# Fitting an antibody Fv to a DUF309 protein

The target, a DUF309 domain-containing protein from Acidobacteriota (possibly one domain of it): MNDSEFVRAVERCEFPKESFHHRDHIRLAWIYLRQCDRGEAERRMADTIRRFAAHHGVTDKYHETITLAWMRLVAHALAQAPDAALQDLVGRVPSLLDKNAIAEYYSDAVLQSDAAKSAWAEPDKRPLP

The starting antibody Fv: VH: EVQLVESGGGLVQPGGSLRLSCAASEFSVDEFRMSWVRQAPGKGLEWVSVIDGVGKTYYADSVKGRFTISRDNSKNTLYLQMNSLRAEDTGVYYCARGATSAIAYWGQGTLVTVSS VL: DIQMTQSPSSLSASVGDRVTITCQASQDVSKLLNWYQQKPGKAPKLLIFDATNLLTGVPSRFSASGSGTDFTFTISSLQPEDIATYYCHQGYNSVSTFGQGTRLEIK

Backbone model:
Amino acid sequence: MNDSEFVRAVERCEFPKESFHHRDHIRLAWIYLRQCDRGEAERRMADTIRRFAAHHGVTDKYHETITLAWMRLVAHALAQAPDAALQDLVGRVPSLLDKNAIAEYYSDAVLQSDAAKSAWAEPDKRPLP
Amino acid sequence: EVQLVESGGGLVQPGGSLRLSCAASEFSVDEFRMSWVRQAPGKGLEWVSVIDGVGKTYYADSVKGRFTISRDNSKNTLYLQMNSLRAEDTGVYYCARGATSAIAYWGQGTLVTVSS
Amino acid sequence: DIQMTQSPSSLSASVGDRVTITCQASQDVSKLLNWYQQKPGKAPKLLIFDATNLLTGVPSRFSASGSGTDFTFTISSLQPEDIATYYCHQGYNSVSTFGQGTRLEIK
Repeated sequence: MNDSEFVRAVERCEFPKESFHHRDHIRLAWIYLRQCDRGEAERRMADTIRRFAAHHGVTDKYHETITLAWMRLVAHALAQAPDAALQDLVGRVPSLLDKNAIAEYYSDAVLQSDAAKSAWAEPDKRPLP
Repeated sequence: EVQLVESGGGLVQPGGSLRLSCAASEFSVDEFRMSWVRQAPGKGLEWVSVIDGVGKTYYADSVKGRFTISRDNSKNTLYLQMNSLRAEDTGVYYCARGATSAIAYWGQGTLVTVSS
Repeated sequence: DIQMTQSPSSLSASVGDRVTITCQASQDVSKLLNWYQQKPGKAPKLLIFDATNLLTGVPSRFSASGSGTDFTFTISSLQPEDIATYYCHQGYNSVSTFGQGTRLEIK
């Protein structure tokens, strides 16, 4: 599935829920951050993931802070290597594919809070780059 | 290597029109935000316009209604149509490619002179 | 539009001096503030993105800090090749803006 087909499938909630993993979030983030300014890309990502979760009856799984934190991590990697294909980018920064890497920046207490789930929360361990 | 090559600059009278082109290589112009940034002689950088990857366009107040940014994906080319040109539009026009918040790639620029 | 006010507009310094340039945004731009170097007759070059992040290959004497509305760019020890005009740029929204620039000369 090429990038245009992938984005269309996710945005139309036609992408299989059972196949939508962390690597697909990273791919979507990478595409949006190339196409849009940072604020628009973040808004578009949040809107798309919320709609996808709502369409599949898993609205309670949406986490705003996690969603936007990964956007920031992908944005940093992308800005350092803007010509890298996604495969090469994740080879340079393997932590992008490790969904648990966010624990370097956030405690479990913050990530489990309702405040972090519904709105942006600043990291409490290390600053995001 | 990523290259952005501007063309179409020249001398034009006030009230005239000009179309700038920017040929892109090694990437597709619809994959990134594409911008025009200009610089009057001896002056600073002024952002002019952007077209994003989904085709939305934005303009500086100084050019709204007079300039139109567009792209032709089959030719991998960005355009700036400049109408109702004024003396203050004189400057070097850069084609630029963005990602995230910053602009990492710039063309060489093409000079536009608006003078009687 | 978000106004970017850069200070000073020009300065002259000796090799080895510490140089500081400031940039103030008319509204909060978070950390989405970038710094560019432009040498005479050349296109601008990105040095620092998102307030503090130095691009690979940019000398370590360049640094920057700030968040929100107030940002600082520093050259710790000025070199002859640093003669240029420096610009801040907000990439916070789709209507981006540049500061007016700081022309740096070597005595």

The site spanned two helical stretches of the target and their adjoining loops. One ran from Leu33 to Glu40, with Cys36 and Asp37 in a loop, and the other from Ala75 to Gln80, leading into a loop with Pro82 and Asp83. Residues are numbered sequentially along each chain, not by an antibody scheme. All structures and binding effects described here were computed rather than measured.

## CDR-L3 and the heavy-chain loops

The first step, light-chain Gly91→Trp, gave a poorer predicted binder than the starting design. Neither residue made a steady contact with the target, so the large ring added nothing to the interface. Meanwhile, heavy-chain Thr100 lost its backbone hydrogen bond to target Leu33. The extra bulk may have disturbed the neighbouring loops, and the starting design remained the running best.

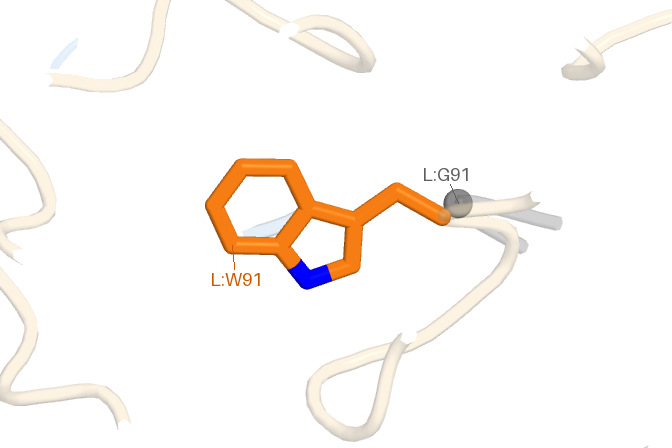
Light-chain Gly91→Trp, with the old residue in gray and the new in orange; target residues, blue in these close-ups, are too distant to appear here. These views use one predicted model apiece and draw its polar contacts as dashes; the text goes by what most predictions agree on, which may be fewer bonds.

Next came heavy-chain Arg33→Tyr / light-chain Phe49→Gln, and the predicted effect was strongly negative. Arg33 had lain against target Gln35, Cys36 and Asp37, hydrogen bonding to the backbones of target Arg34 and Cys36. Tyrosine kept the packing but traded those bonds for one to Asp37. Phe49, a framework residue, had covered target His76, Ala79 and Gln80, whereas glutamine reached only Ala79, and nearby light-chain contacts with His76 and Gln80 also disappeared. New contacts elsewhere, including a salt bridge from heavy-chain Asp52 to target Arg44, did not compensate. Either mutation could have been responsible, and neither was kept.

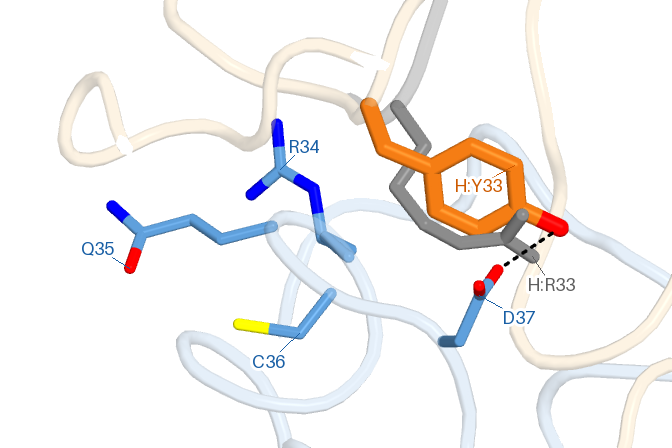
Heavy-chain Arg33→Tyr beside target Arg34, Gln35, Cys36 and Asp37.

Heavy-chain Val54→Leu / Ala99→Val was superior by the score and became the running best. Val54 had only grazed target Gln35 and Arg44, while the longer leucine rested on Cys36 and Arg44. In CDR-H3, Ala99 had touched target Leu78, and valine extended that contact to Ala79 and Pro82. Both mutations added a little hydrocarbon where there was surface to receive it, a plausible source of the gain, although their shares could not be separated.

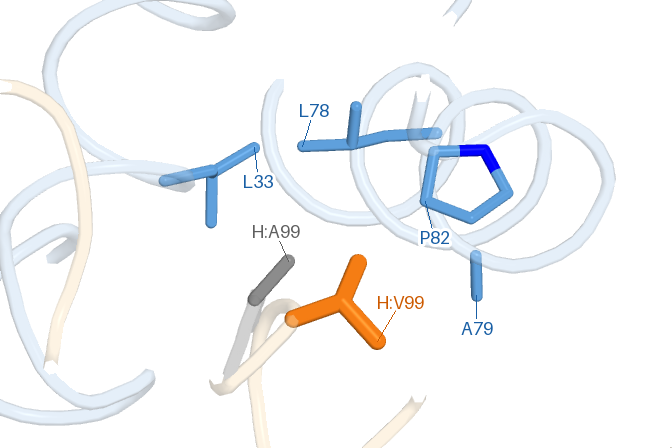
Heavy-chain Ala99→Val among target Leu33, Leu78, Ala79 and Pro82.

## The loops bearing target Asp83 and Asp37

With heavy-chain Arg97→Asn, the predicted effect was negative. Arginine had formed a salt bridge with target Asp83 and a hydrogen bond to the backbone of Pro82. The shorter, neutral asparagine made no lasting contact, suggesting that the position needed reach, positive charge or both. Arg97 stayed.

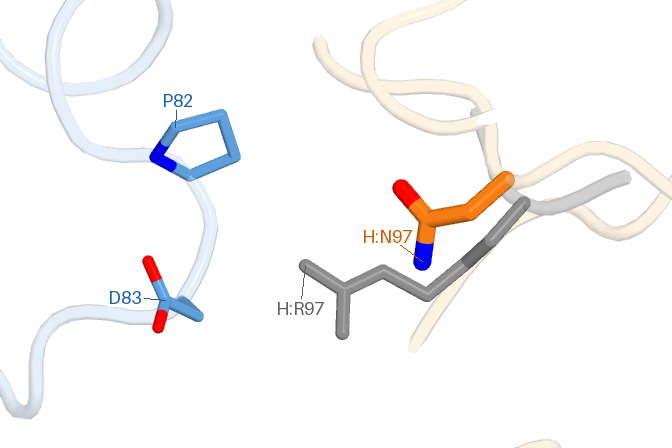
Heavy-chain Arg97→Asn near target Pro82 and Asp83.

Light-chain Ser94→Phe was inferior to the running best by the score. Serine had hydrogen bonded to target Asp37 through both its backbone and its side chain, while phenylalanine merely brushed it. A nonpolar ring cannot replace a hydroxyl as a partner for a carboxylate, which probably accounted for the decline. Serine was retained.

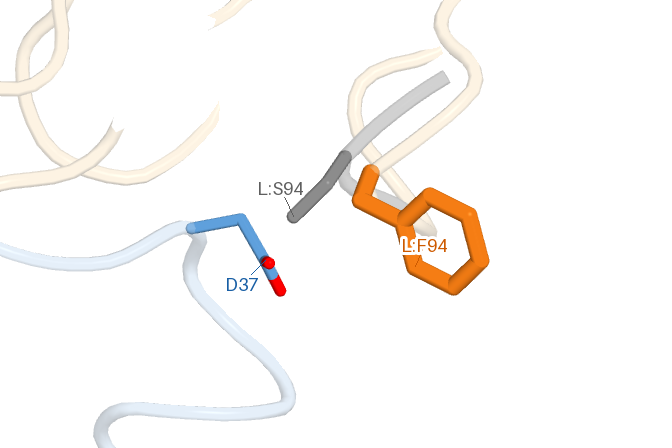
Light-chain Ser94→Phe next to target Asp37.

Heavy-chain Gly53→Tyr / light-chain Asn93→Tyr produced a much poorer predicted binder and was dropped. Gly53 had made a backbone hydrogen bond with target Gln35, and Asn93 had scarcely touched target Asp37. The variant could not be placed reliably on the target, so its contacts were unknown. A glycine that close to the target may leave no room for a ring, but this pair did not isolate the cause.

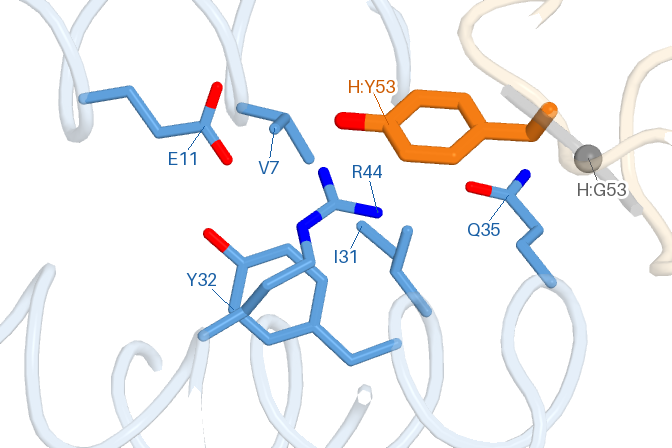
Heavy-chain Gly53→Tyr with target Val7, Glu11, Ile31, Tyr32, Gln35 and Arg44.

The following step, heavy-chain Arg33→Asp / light-chain Asn93→Leu, was far inferior by the score. Again no trustworthy binding pose emerged. Aspartate removed the long side chain that had lain along target Gln35 to Asp37 and would have put a negative charge near Asp37. That made it a reasonable suspect, though the change at Asn93 could not be cleared. The running best was unchanged.

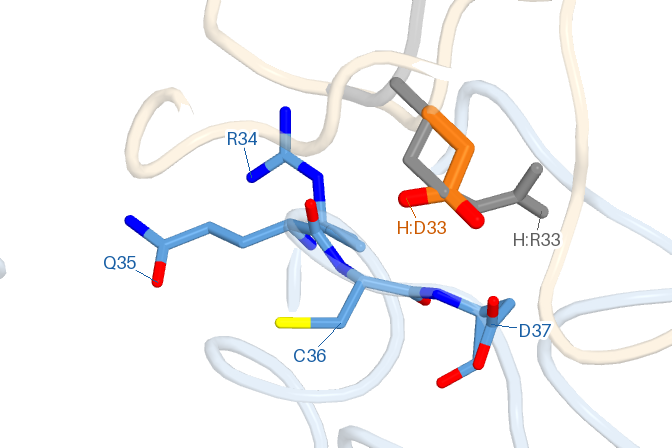
Heavy-chain Arg33→Asp beside target Arg34, Gln35, Cys36 and Asp37.

For heavy-chain Phe32→Tyr / Tyr105→Asp, the predicted effect was roughly neutral. Tyr32 preserved the packing on target Arg34 and added a hydrogen bond to the backbone of Pro82. Asp105 gave up tyrosine's packing on target Pro82 and Asp83 and its hydrogen bond to Asp83, leaving like charges close together. Heavy-chain Lys56 also lost its salt bridge to target Glu40, and heavy-chain Arg97 its bond to Pro82. Gains and losses may have cancelled, and the pair was not carried forward.

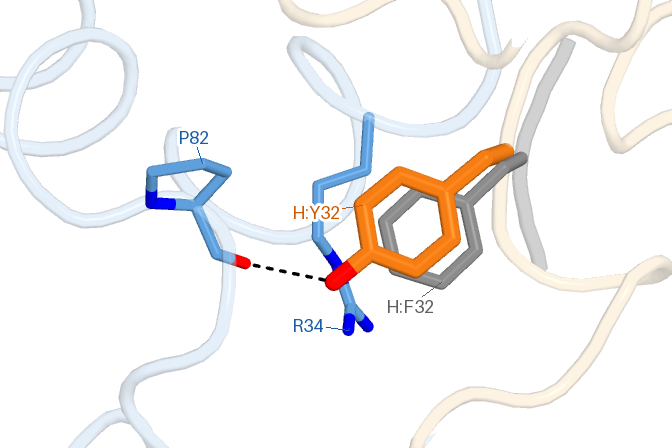
Heavy-chain Phe32→Tyr with target Arg34 and Pro82.

## Around target Arg38

Light-chain Lys31→Tyr yielded a better predicted binder, which became the running best. Lysine had found no steady partner in this positively charged neighbourhood. Tyrosine packed against target Arg38 and Arg72 and hydrogen bonded to Arg38. An aromatic ring with a hydroxyl suits arginine's flat, polar end, and removing a positive charge may also have helped. The gain came despite light-chain Ser94 losing its backbone bond to target Asp37.

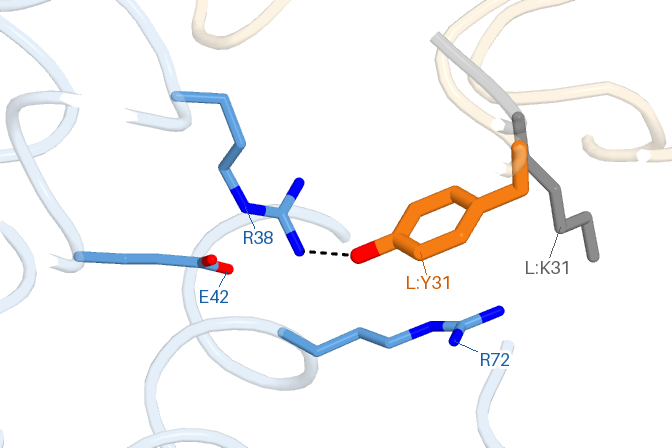
Light-chain Lys31→Tyr near target Arg38, Glu42 and Arg72.

Heavy-chain Thr100→Gln had a large negative predicted effect and was discarded. Threonine had nestled against target Ala75 and Leu78, while glutamine touched Leu33 and Ala75 but left Leu78. Heavy-chain Arg97 lost its bond to target Pro82, although light-chain Ser94 regained its backbone bond to Asp37. A compact, branched side chain probably fitted this largely nonpolar spot better than a long amide, but the contacts only partly explained so large a drop.

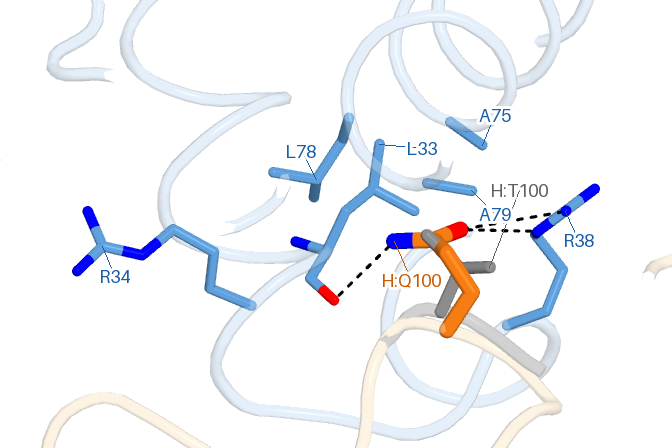
Heavy-chain Thr100→Gln among target Leu33, Arg34, Arg38, Ala75, Leu78 and Ala79.

By the score, light-chain Leu32→Asp was far inferior. Leucine had packed on target Arg38, and aspartate kept that contact while adding a salt bridge. However, the existing bridge from light-chain Asp50 to Arg38 vanished, as did the packing of heavy-chain Thr100 on target Leu78. The new acid apparently displaced the old one as the arginine's partner, at the price of a hydrophobic side chain. Leu32 stayed.

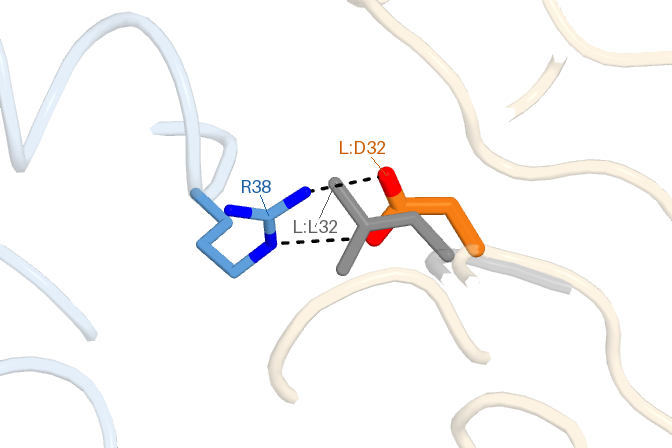
Light-chain Leu32→Asp against target Arg38.

Light-chain Asp50→Arg / Ser94→Lys made a much poorer predicted binder, with no dependable pose. Asp50 had paired with target Arg38, and Ser94 had hydrogen bonded to target Asp37. Reversing the charge at position 50 would be expected to turn attraction into repulsion, though the lysine may have contributed too. Neither mutation was kept.

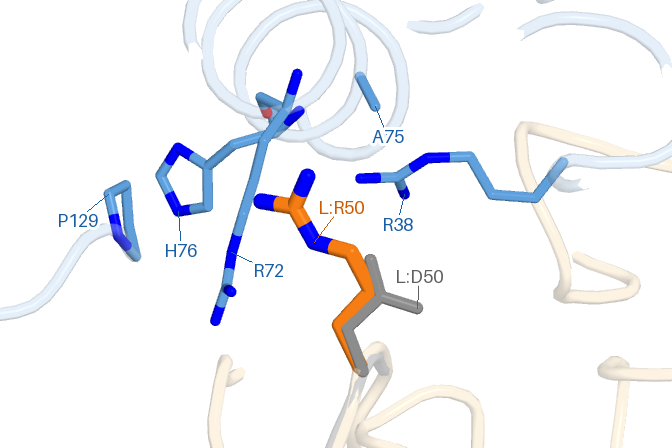
Light-chain Asp50→Arg, with the variant overlaid on the earlier design's pose, near target Arg38, Arg72, Ala75, His76 and Pro129.

When the step was light-chain Asp50→Thr / Ser94→Lys, the predicted effect was also strongly negative. This time contacts could be read: Lys94 formed salt bridges with target Asp37 and Glu40, while Thr50 hardly reached Arg38. The new bridges thus failed to rescue a design lacking the original one. Asp50 looked important, but lysine was never tried alone and may have carried its own cost. The running best stood.

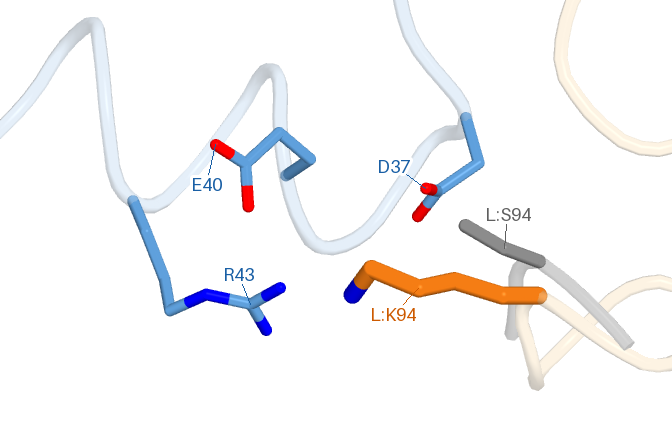
Light-chain Ser94→Lys with target Asp37, Glu40 and Arg43.

## The surface from target His76 to Pro82

Heavy-chain Ala102→Ile / Ala104→Asp had a positive predicted effect and gave a new running best. Ala102 had made no steady contact, whereas isoleucine reached target Ala79. Ala104 had only skimmed target Pro82, and aspartate packed on it, despite sitting near the like-charged Asp83.

The surrounding contacts shifted as well. Heavy-chain Val99 moved from target Ala79 to Arg34, and the backbone bonds from heavy-chain Thr100 to Leu33 and light-chain Ser94 to Asp37 returned. Heavy-chain Arg97 and Tyr105 lost their contacts with Pro82. A better seating of CDR-H3 may explain the gain, which could not be assigned to either mutation alone.

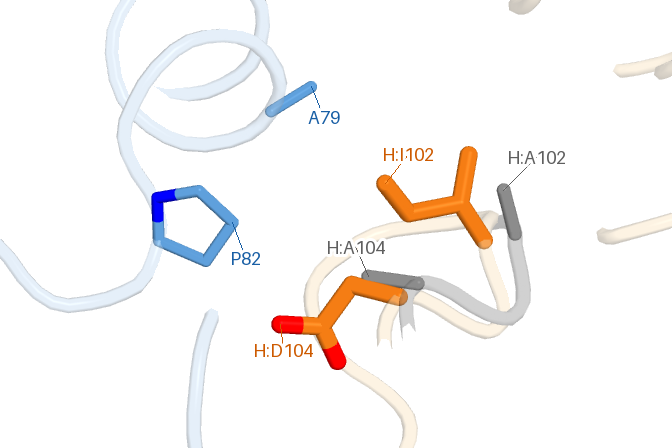
Heavy-chain Ala102→Ile / Ala104→Asp with target Ala79 and Pro82.

Light-chain Phe49→Ser / Tyr92→Phe resulted in a poorer predicted binder and was not adopted. Serine scarcely met target Ala79, where phenylalanine had spanned His76, Ala79 and Gln80. Position 92 stayed marginal, lightly touching target Gly39 before and Asp37 and Gly39 afterwards. Light-chain Asn53 lost a hydrogen bond to target His76 and heavy-chain Val99 its packing on Pro82, while heavy-chain Tyr105 gained a bond to Asp83. Losing the ring at position 49 was the likelier cause, consistent with the earlier glutamine variant, though neither was tested alone.

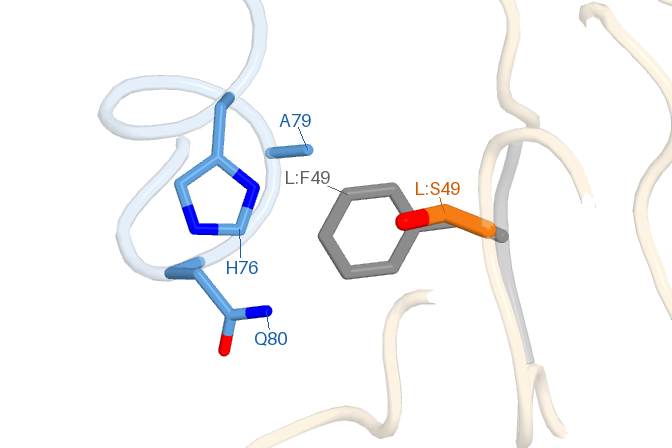
Light-chain Phe49→Ser facing target His76, Ala79 and Gln80.

## The whole interface

The best design overall carried heavy-chain Val54→Leu / Ala99→Val / Ala102→Ile / Ala104→Asp and light-chain Lys31→Tyr. It was a far better predicted binder than the starting design, and its interface was modelled with confidence.

Its sequences were: VH: EVQLVESGGGLVQPGGSLRLSCAASEFSVDEFRMSWVRQAPGKGLEWVSVIDGLGKTYYADSVKGRFTISRDNSKNTLYLQMNSLRAEDTGVYYCARGVTSIIDYWGQGTLVTVSS VL: DIQMTQSPSSLSASVGDRVTITCQASQDVSYLLNWYQQKPGKAPKLLIFDATNLLTGVPSRFSASGSGTDFTFTISSLQPEDIATYYCHQGYNSVSTFGQGTRLEIK

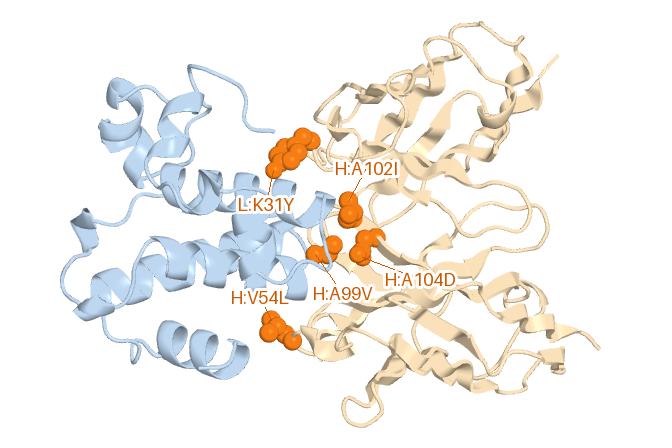
The final complex, with the target in pale blue, the binder in pale orange and side chains that differ from the start as orange spheres.

## What this target wants from a binder

The predictions favored modest hydrophobic side chains on the heavy chain: Leu54 against target Cys36 and Arg44, and Val99 and Ile102 over target Leu78, Ala79 and Pro82, beside a compact Thr100. They also favored keeping heavy-chain Arg33 and Gly53 along target Arg34 to Asp37, and heavy-chain Arg97 opposite target Asp83. An aspartate near Asp83 was tolerated at heavy-chain position 104.

On the light chain, the predictions favored surrounding target Arg38 with an aromatic Tyr31, a nonpolar Leu32 and an acidic Asp50. Light-chain Phe49 supplied a broad ring for the His76 to Gln80 helix, and Ser94 a small hydrogen-bonding partner for target Asp37. The support for Arg33, Gly53, Phe49 and Asp50 came only from paired mutations.

The predictions argued against bulky rings at light-chain positions 91 and 94, a long polar side chain at heavy-chain position 100, and new salt bridges gained at the expense of the one between light-chain Asp50 and target Arg38.